Client: Which surface of the target, the bacterial XisI protein, does my 70-residue minibinder cover?

Target sequence: MDKLNQYQTIIQDLLLEHAKTKPAYGDIEVDVSFDAERHHYQIWHTGWLQKRWVHHCPMHFTIRNNKIWLLANSTEYDLAQELVEQGVPKQDIVLGFHPSYMRELSDYAVG

Starting binder sequence: SLSPEEQEDLNKRIAKLMKELKKKLKENPGTEIGKKTQKLIEKLKKFVRNPGLSKQFGEVEKEIKDFLAQ

Predicted structure:
């Protein structure tokens, strides 16, 4: 299994595990959205919380140049560390939601 | 969630504290002060890795500022 396929499997398994947990309040659906052709892997929350329509992507990964880019994390989970625990080298992880000067402050890759 | 302006402010505060801690570490190699400084650097890195923790940043920010004021 090449690096791209390995990383795709790790991301998909990670998101499927997280998707088992629903928000505690509201009528919220949790769905995964996997585009293996363009390598975008997302969790979506949709539904009604009282009178408010919820439409939110709390977790979003992409794969670029054989590195995993974390594009969104609005949860308290340390998703980058979860990738490391699954065997992804830190230099293959990019905190894509940060500008370059913030990426330089981490142990992860800048790009 | 934070507005773009709030996120930029948080990022600048983190970057400033990180710079000050790295300077303190460089000035205190192999000392108890250096060990505490390294631990605070690792705490701050958690907020760099996980923007979802922004609500908990205030306590860590105070801890670091108090330490640097000594």
């Amino acid at each position: 299994m090449d690096k791209l396929n390995q990383y795709q499997t790790i991301i998909q398994d990670l998101l499927l595990e997280h998707a088992k947990t629903k928000p505690a309040y509201g009528d919220i659906e949790v769905d995964v959205s996997f585009d293996a052709e363009r390598h975008h892997y997302q969790i979506w929350h949709t539904g009604w919380l009282q009178k408010r329509w919820v439409h939110h992507c709390p977790m979003h990964f992409t794969i670029r140049n054989n590195k995993i880019w974390l594009l969104a994390n609005s949860t308290e989970y340390d998703l980058a560390q979860e990738l490391v625990e699954q065997g992804v080298p830190k230099q293959d992880i990019v905190l894509g939601f940060h500008p370059s000067y913030m990426r330089e402050l981490s142990d992860y890759a800048v790009g | 969630s934070l507005s773009p302006e709030e996120q930029e402010d948080l990022n600048k505060r983190i970057a400033k504290l990180m710079k000050e801690l790295k300077k303190k570490l460089k000035e205190n190699p192999g000392t108890e002060i250096g060990k505490k400084t390294q631990k605070l650097i690792e705490k701050l890195k958690k907020f760099v890795r996980n923007p979802g923790l922004s609500k908990q940043f205030g306590e860590v920010e105070k801890e670091i500022k108090d330490f640097l004021a000594q």

Consultant: Mostly loops, bordered by helix and strand. One stretch runs from Asn73 to Asp78 and ends in acidic and aromatic residues. Another, from Phe97 to Tyr108, offers hydrophobic side chains and the acidic Asp107. Here, residues numbered above 70 are the target's and the rest are the binder's. Every structure and binding outcome we discuss is computed, and none is measured.

Client: The parent sequence is always the best design so far. In the starting one, Ala15 rests on Tyr101, Lys45 forms a salt bridge with Asp107, and Gln56 hydrogen-bonds to Glu76. Do A15M, K45M and Q56H make the binder stick better?

Consultant: No, predicted binding stays roughly where it was, so the parent stands. Met15 spreads across Tyr101, Met102 and Leu105, Met45 lies against Leu105 and Ser106, and His56 keeps the hydrogen bond. The added packing may offset the loss of two salt bridges, Lys45 to Asp107 and Arg49 to Asp78.

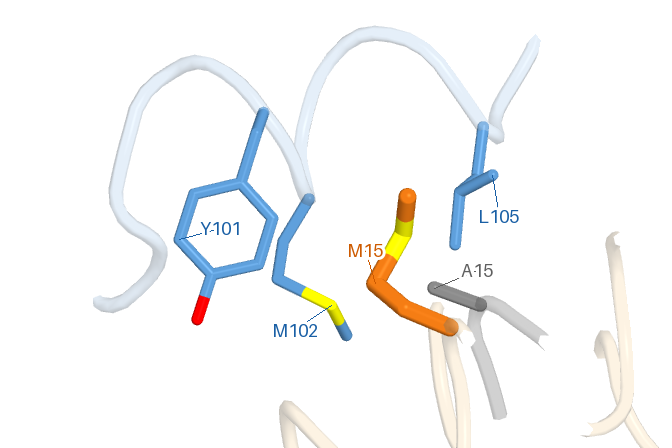
A15M beside target Tyr101, Met102 and Leu105, with the old side chain gray, the new one orange and the target's residues blue. Here and below, any dashes link polar atoms that lie close in one sampled model; some don't hold up in repeat predictions, and the text doesn't count them.

Client: Glu42 sits near the like-charged Asp107, and Pro51, in the loop after helix 2, leans on Phe97. The E42R, P51L mutant and the parent bind about equally: true or false?

Consultant: True, as predicted, and the parent stays. Arg42 finds no lasting partner. Leu51 reaches Phe97 and His98, and Gln7 bonds to Phe97's backbone, but Lys45 no longer packs against Asp107. These changes may cancel.

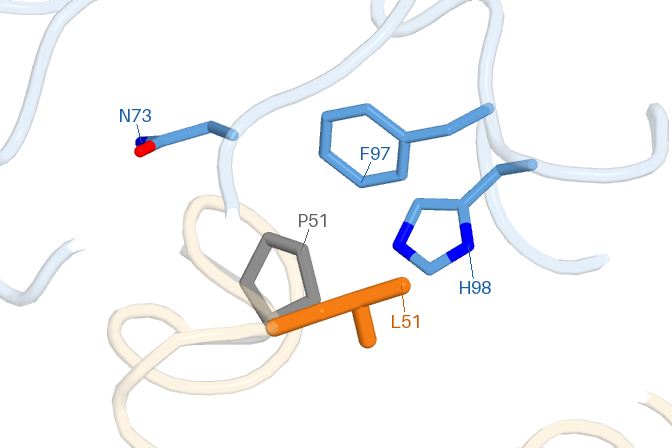
P51L with target Asn73, Phe97 and His98.

Client: Lys35 in helix 2 has no lasting contact, and the loop's Gly52 only grazes Asn73 through Glu76. If I introduce K35E and G52N, does binding go down?

Consultant: No, predicted binding goes up, and this becomes the parent. Asn52 hydrogen-bonds to the backbone of Asn73 and Thr75 and nestles against Ser74 and Thr75, although Asn50 loses its bond to Asn73 and Gln56 its bond to Glu76. Glu35 stays out of contact, so the new amide is the likelier cause, though it is not tested alone.

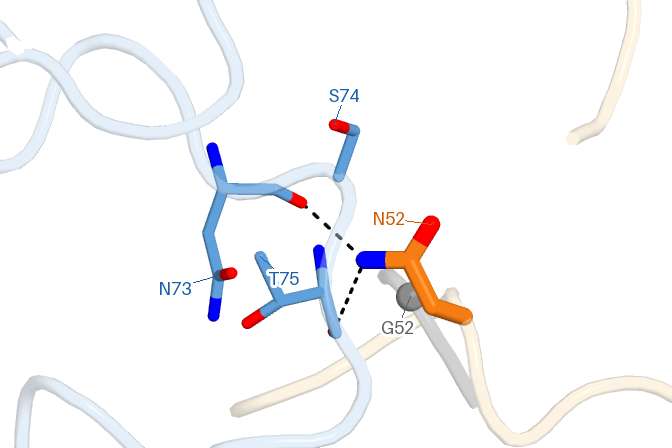
G52N with target Asn73, Ser74 and Thr75.

Client: Lys45 pairs with Asp107, and the loop's Asn50 bonds to the backbone of Thr75, Glu76 and Tyr77. Does the K45Q, N50D mutant bind more tightly?

Consultant: No, modelled binding is far weaker. Gln45 trades the salt bridge for a bond to Leu105's backbone, and Asp50 only brushes Thr75 and Glu76. Aspartate lacks asparagine's hydrogen-bond donor and brings negative charge to an acidic loop, so both replacements may contribute.

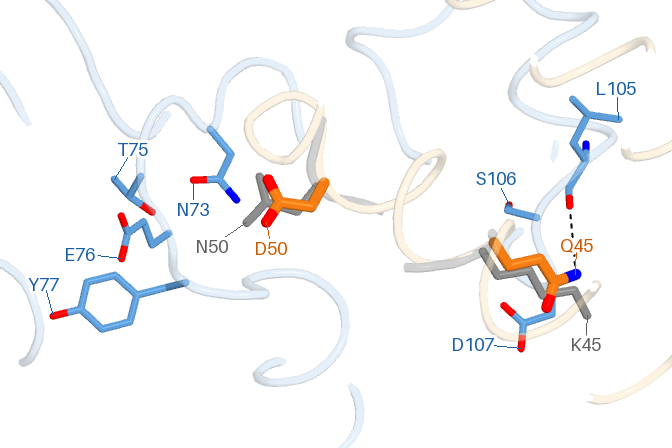
N50D and K45Q with target Thr75, Glu76, Tyr77, Leu105 and Asp107.

Client: Asn11 in helix 1 rests against Met102, and Pro51 against Phe97. What's the verdict on N11Y with P51K?

Consultant: Unfavourable, with much weaker predicted binding. The mutant has no reliable bound position, so contacts cannot explain it. Tyrosine might crowd the interface, or lysine might suit Phe97's ring poorly.

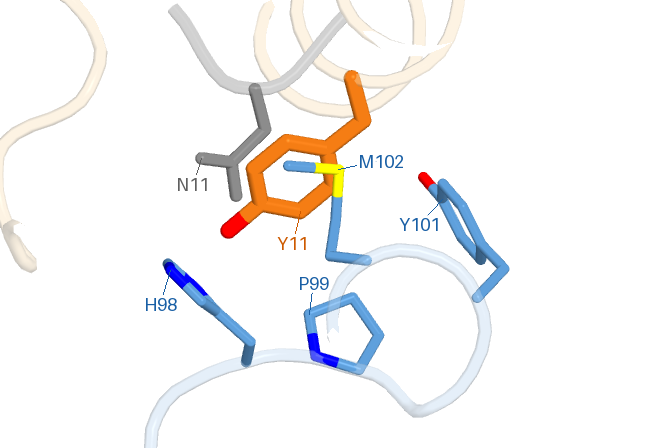
N11Y with target His98, Pro99, Tyr101 and Met102.

Client: Arg49, ending helix 2, forms a salt bridge with Asp78 and touches Tyr108. Gln56 in helix 3 now has no regular partner. If R49V and Q56Y were the only differences, would binding remain the same?

Consultant: No, it is predicted to increase, giving a new parent. Val49 keeps the Tyr108 contact without the salt bridge, while Tyr56 just skims Glu76. Val48 gains contact with Leu105, and Lys55 pairs with Glu76. A compact side chain at 49 may let the binder settle closer, but the two replacements cannot be separated.

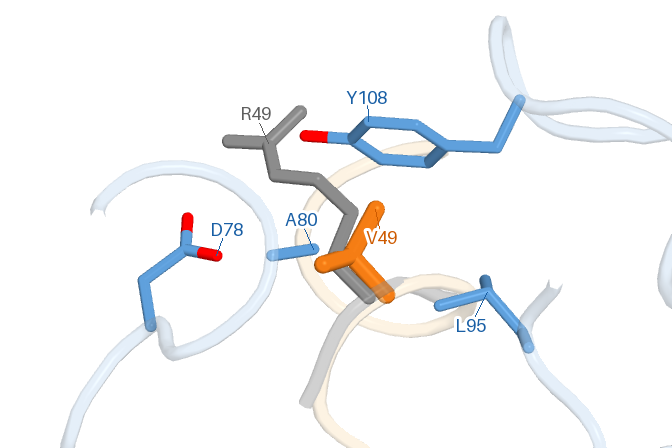
R49V with target Asp78, Ala80, Leu95 and Tyr108.

Client: Asn50 holds the target's loop backbone, and Lys55 in helix 3 has that salt bridge with Glu76. Do N50H and K55E improve binding?

Consultant: No, they make predicted binding worse. His50 lies against Tyr77 and Asp78 without the backbone bonds, Glu55 makes no lasting contact, and Leu53 leaves Glu76. The ring probably cannot reproduce the amide's geometry, and glutamate would repel Glu76.

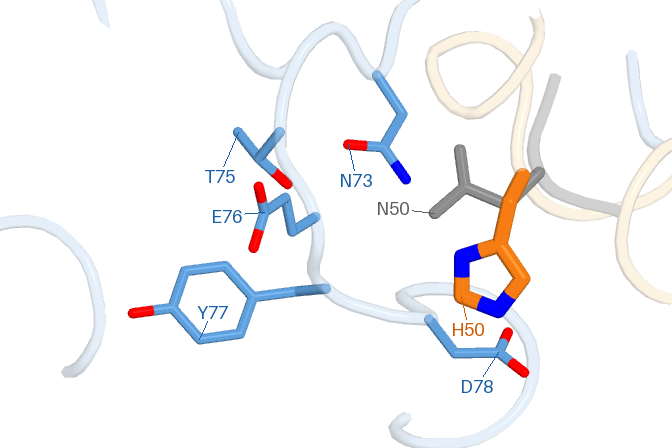
N50H with target Thr75, Glu76, Tyr77 and Asp78.

Client: Lys45 pairs with Asp107, and Tyr56 skims Glu76. True or false: the K45F, Y56A mutant binds about as well as the parent?

Consultant: False, it is predicted to bind far worse. Phe45 touches Ser106 but cannot form the salt bridge, and Ala56 reaches nothing. Val48 loses Met102 and Val49 loses Tyr108, suggesting that the ring displaces helix 2, though removing Tyr56 may also matter.

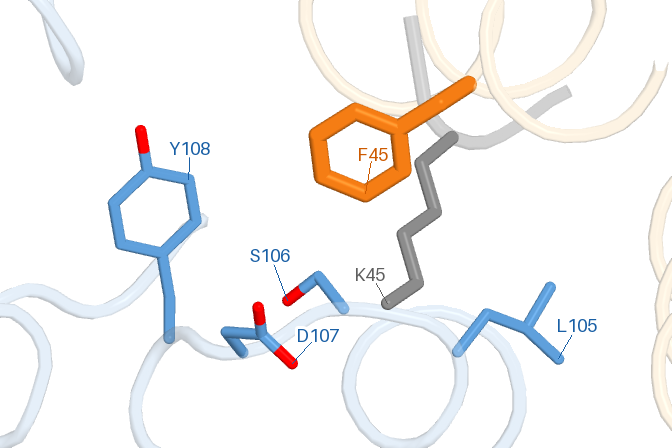
K45F with target Leu105, Ser106, Asp107 and Tyr108.

Client: Asn11 touches Met102, Lys12 grazes Tyr101, and the loop's Leu53 rests on Glu76. With N11K, K12L and L53F, does binding go down?

Consultant: Yes, it drops sharply in the prediction. Lys11 and Leu12 both reach Tyr101, Lys11 keeps Met102, and Phe53 stays on Glu76. Yet Lys45 stops packing against Asp107 and Val49 against Tyr108. The binder may tilt, but the contacts do not clearly explain so large a fall.

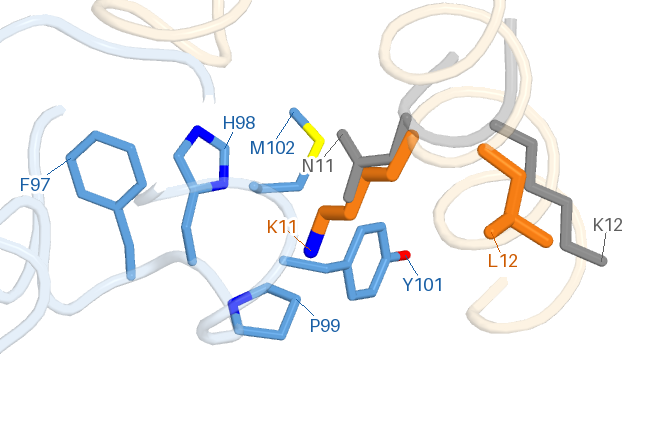
N11K and K12L with target Phe97, His98, Tyr101 and Met102.

Client: Asn50 and Asn52 both hydrogen-bond to backbone between Asn73 and Tyr77. Does the N50G, N52S mutant bind more tightly?

Consultant: No, computed binding is much weaker. Gly50 loses hold altogether. Ser52 keeps the packing and the Thr75 bond, but misses Asn73. Shortening both side chains probably removes much of the loop's grip.

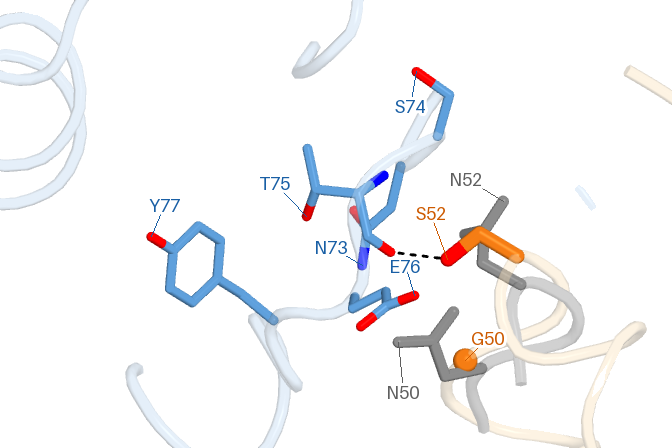
N52S and N50G with target Asn73, Ser74, Thr75, Glu76 and Tyr77.

Client: Ile14 in helix 1 meets Met102, while Lys45 and Lys55 pair with Asp107 and Glu76. What's the verdict on I14L, K45L and K55L?

Consultant: Strongly unfavourable for predicted binding. Leu14 keeps Met102, but Leu45 touches only Ser106, Leu55 has no partner, and Val48 slips off Met102. Losing both salt bridges to this acidic surface is the likeliest cause.

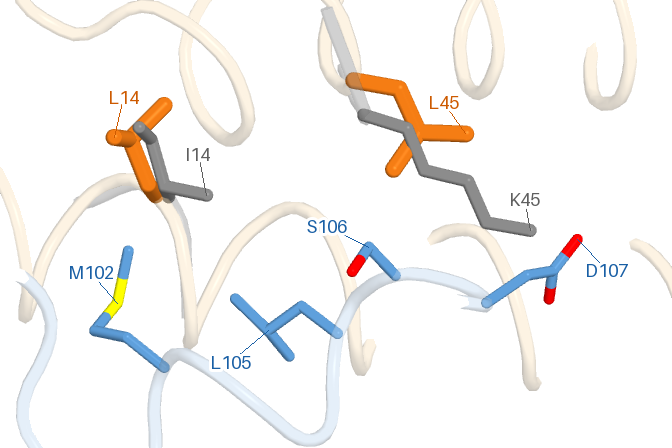
K45L and I14L with target Met102, Leu105, Ser106 and Asp107.

Client: Glu8 in helix 1 grazes Tyr101, and Lys45 pairs with Asp107. With only E8D and K45A, would binding remain the same?

Consultant: No, it is expected to decrease. Asp8 still grazes Tyr101, while Ala45 has no lasting contact and Ile14 loses Met102. That points to Lys45. The only mutant that holds level without it has methionines at 45 and 15, whose packing may compensate.

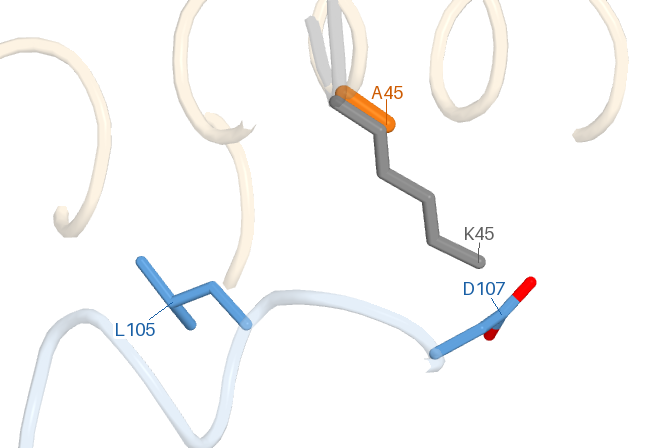
K45A with target Leu105 and Asp107.

Client: Asn50 bonds to the target's backbone, and Pro51 leans on Phe97. Do N50L and P51D help the binder stick?

Consultant: No, predicted binding gets much worse. Leu50 touches Asp78 but its side chain cannot hydrogen-bond, and Asp51 barely reaches Asn73 and Phe97. Asn52 and Leu53 lose contacts too, so the binder's loop appears to loosen as a whole.

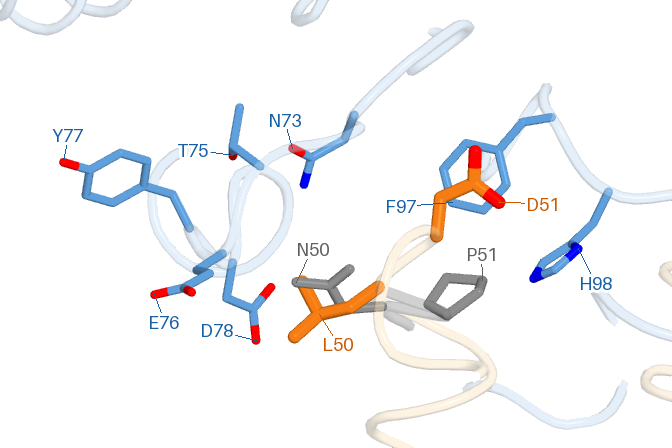
N50L and P51D with target Thr75, Glu76, Tyr77, Asp78 and Phe97.

Client: Ala15 rests on Tyr101. Lys39 in helix 2 and Glu59 in helix 3 have no lasting target contact. The A15V, K39E, E59D mutant matches the parent: true or false?

Consultant: False, it is predicted to bind better and becomes the parent. Val15 still meets Tyr101, perhaps more snugly, while Glu39 and Asp59 stay out of contact. With no new partner, the source of the gain is uncertain.

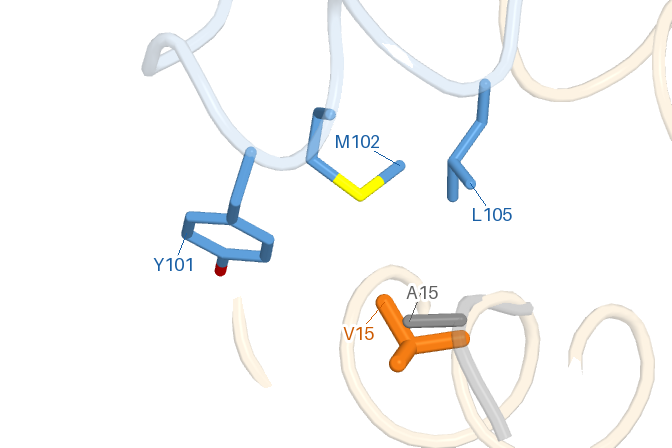
A15V with target Tyr101, Met102 and Leu105.

Client: Glu42 lies near Asp107, and Asn52 bonds to the backbone of Asn73 and Thr75. If I introduce E42I and N52H, does binding go down?

Consultant: Yes, predicted binding drops. Ile42 finds no partner, and Lys45 packs less against Asp107. His52 lies along Ser74 through Glu76, but bonds to Ser74's backbone instead. Asparagine's bonding pattern probably fits this loop better.

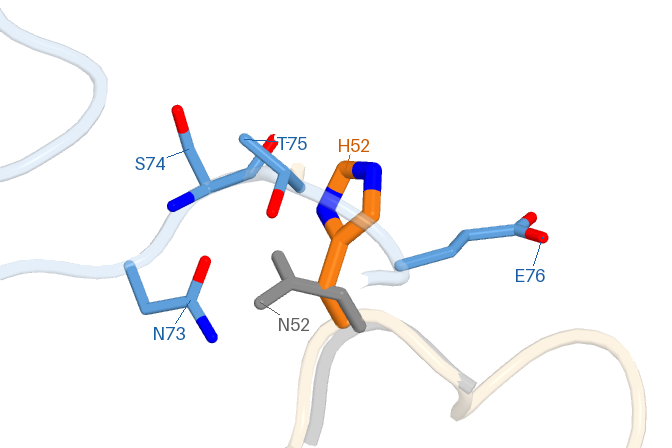
N52H with target Asn73, Ser74, Thr75 and Glu76.

Client: Neither Ser3, near the N-terminus, nor Ser54 in helix 3 keeps contact with the target. Does the S3T, S54A mutant bind more tightly?

Consultant: No, modelled binding is essentially unchanged, and the parent stays. Both replacements are mild, and neither engages the target.

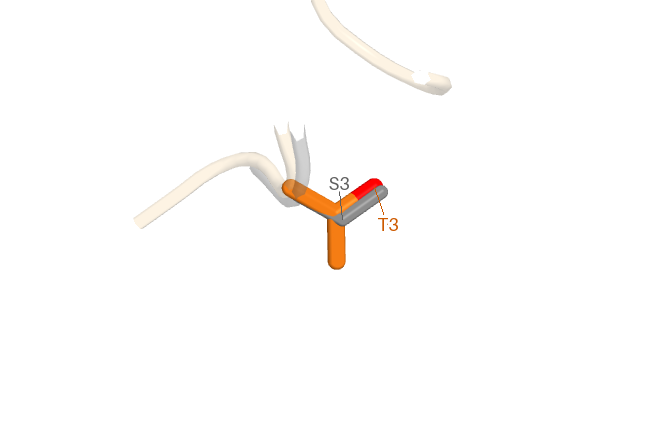
S3T, with no target residue near enough to draw.

Client: Glu20 in helix 1 and Phe67 in helix 3 also lack target partners. What's the verdict on E20G with F67H?

Consultant: Neutral for predicted binding, so the parent is kept. Neither new residue engages the target. Glycine can destabilize a helix, but no cost to binding shows here.

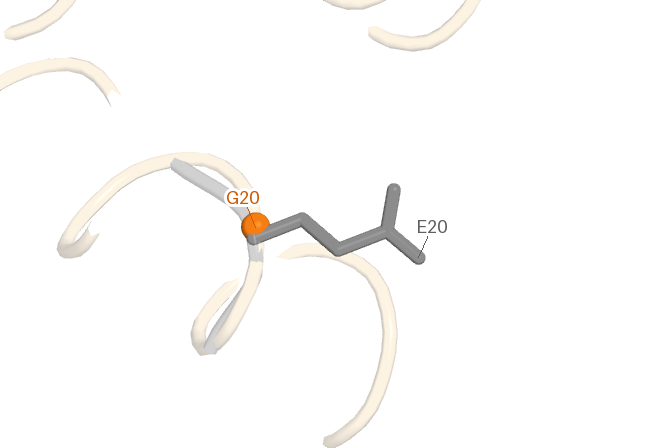
E20G, with no target residue close enough to show.

Client: If S3T and F67H, both at positions without target contact, were the only differences, would binding remain the same?

Consultant: Yes, the prediction is about the same, probably because both stay out of the interface. The parent remains.

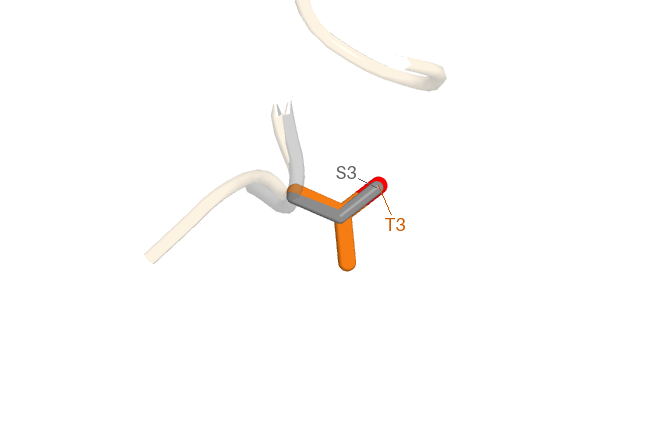
S3T, with no target residue within drawing range.

Client: Which design is best overall?

Consultant: The one carrying A15V, K35E, K39E, R49V, G52N, Q56Y and E59D. It is predicted to bind far better than the start, with a confidently modelled interface.

Final binder sequence: SLSPEEQEDLNKRIVKLMKELKKKLKENPGTEIGEKTQELIEKLKKFVVNPNLSKYFGDVEKEIKDFLAQ

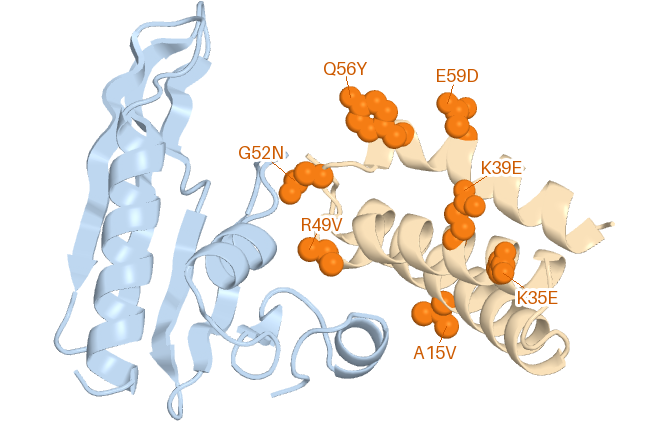
The whole final complex, with the target pale blue, the binder pale orange and side chains that differ from the start as orange spheres.

Client: What does this target want from a binder?

Consultant: The predictions favor asparagines at 50 and 52, bonding to the backbone from Asn73 to Tyr77, and lysines at 45 and 55, facing Asp107 and Glu76. They favor nonpolar packing around these: Ile14, Val15 and Met18 against Met102, Tyr101 and Leu105, Val48 and Val49 against Met102, Leu105 and Tyr108, and proline or perhaps leucine at 51 against Phe97. Val48 also bonds to His98 through backbone, and Leu53 rests on Glu76.

Since every mutant combines replacements, individual roles are inferred. Still, the predictions argue against replacing either loop asparagine, placing charge at 51, enlarging Asn11, or giving up the lysines' salt bridges without compensating contact.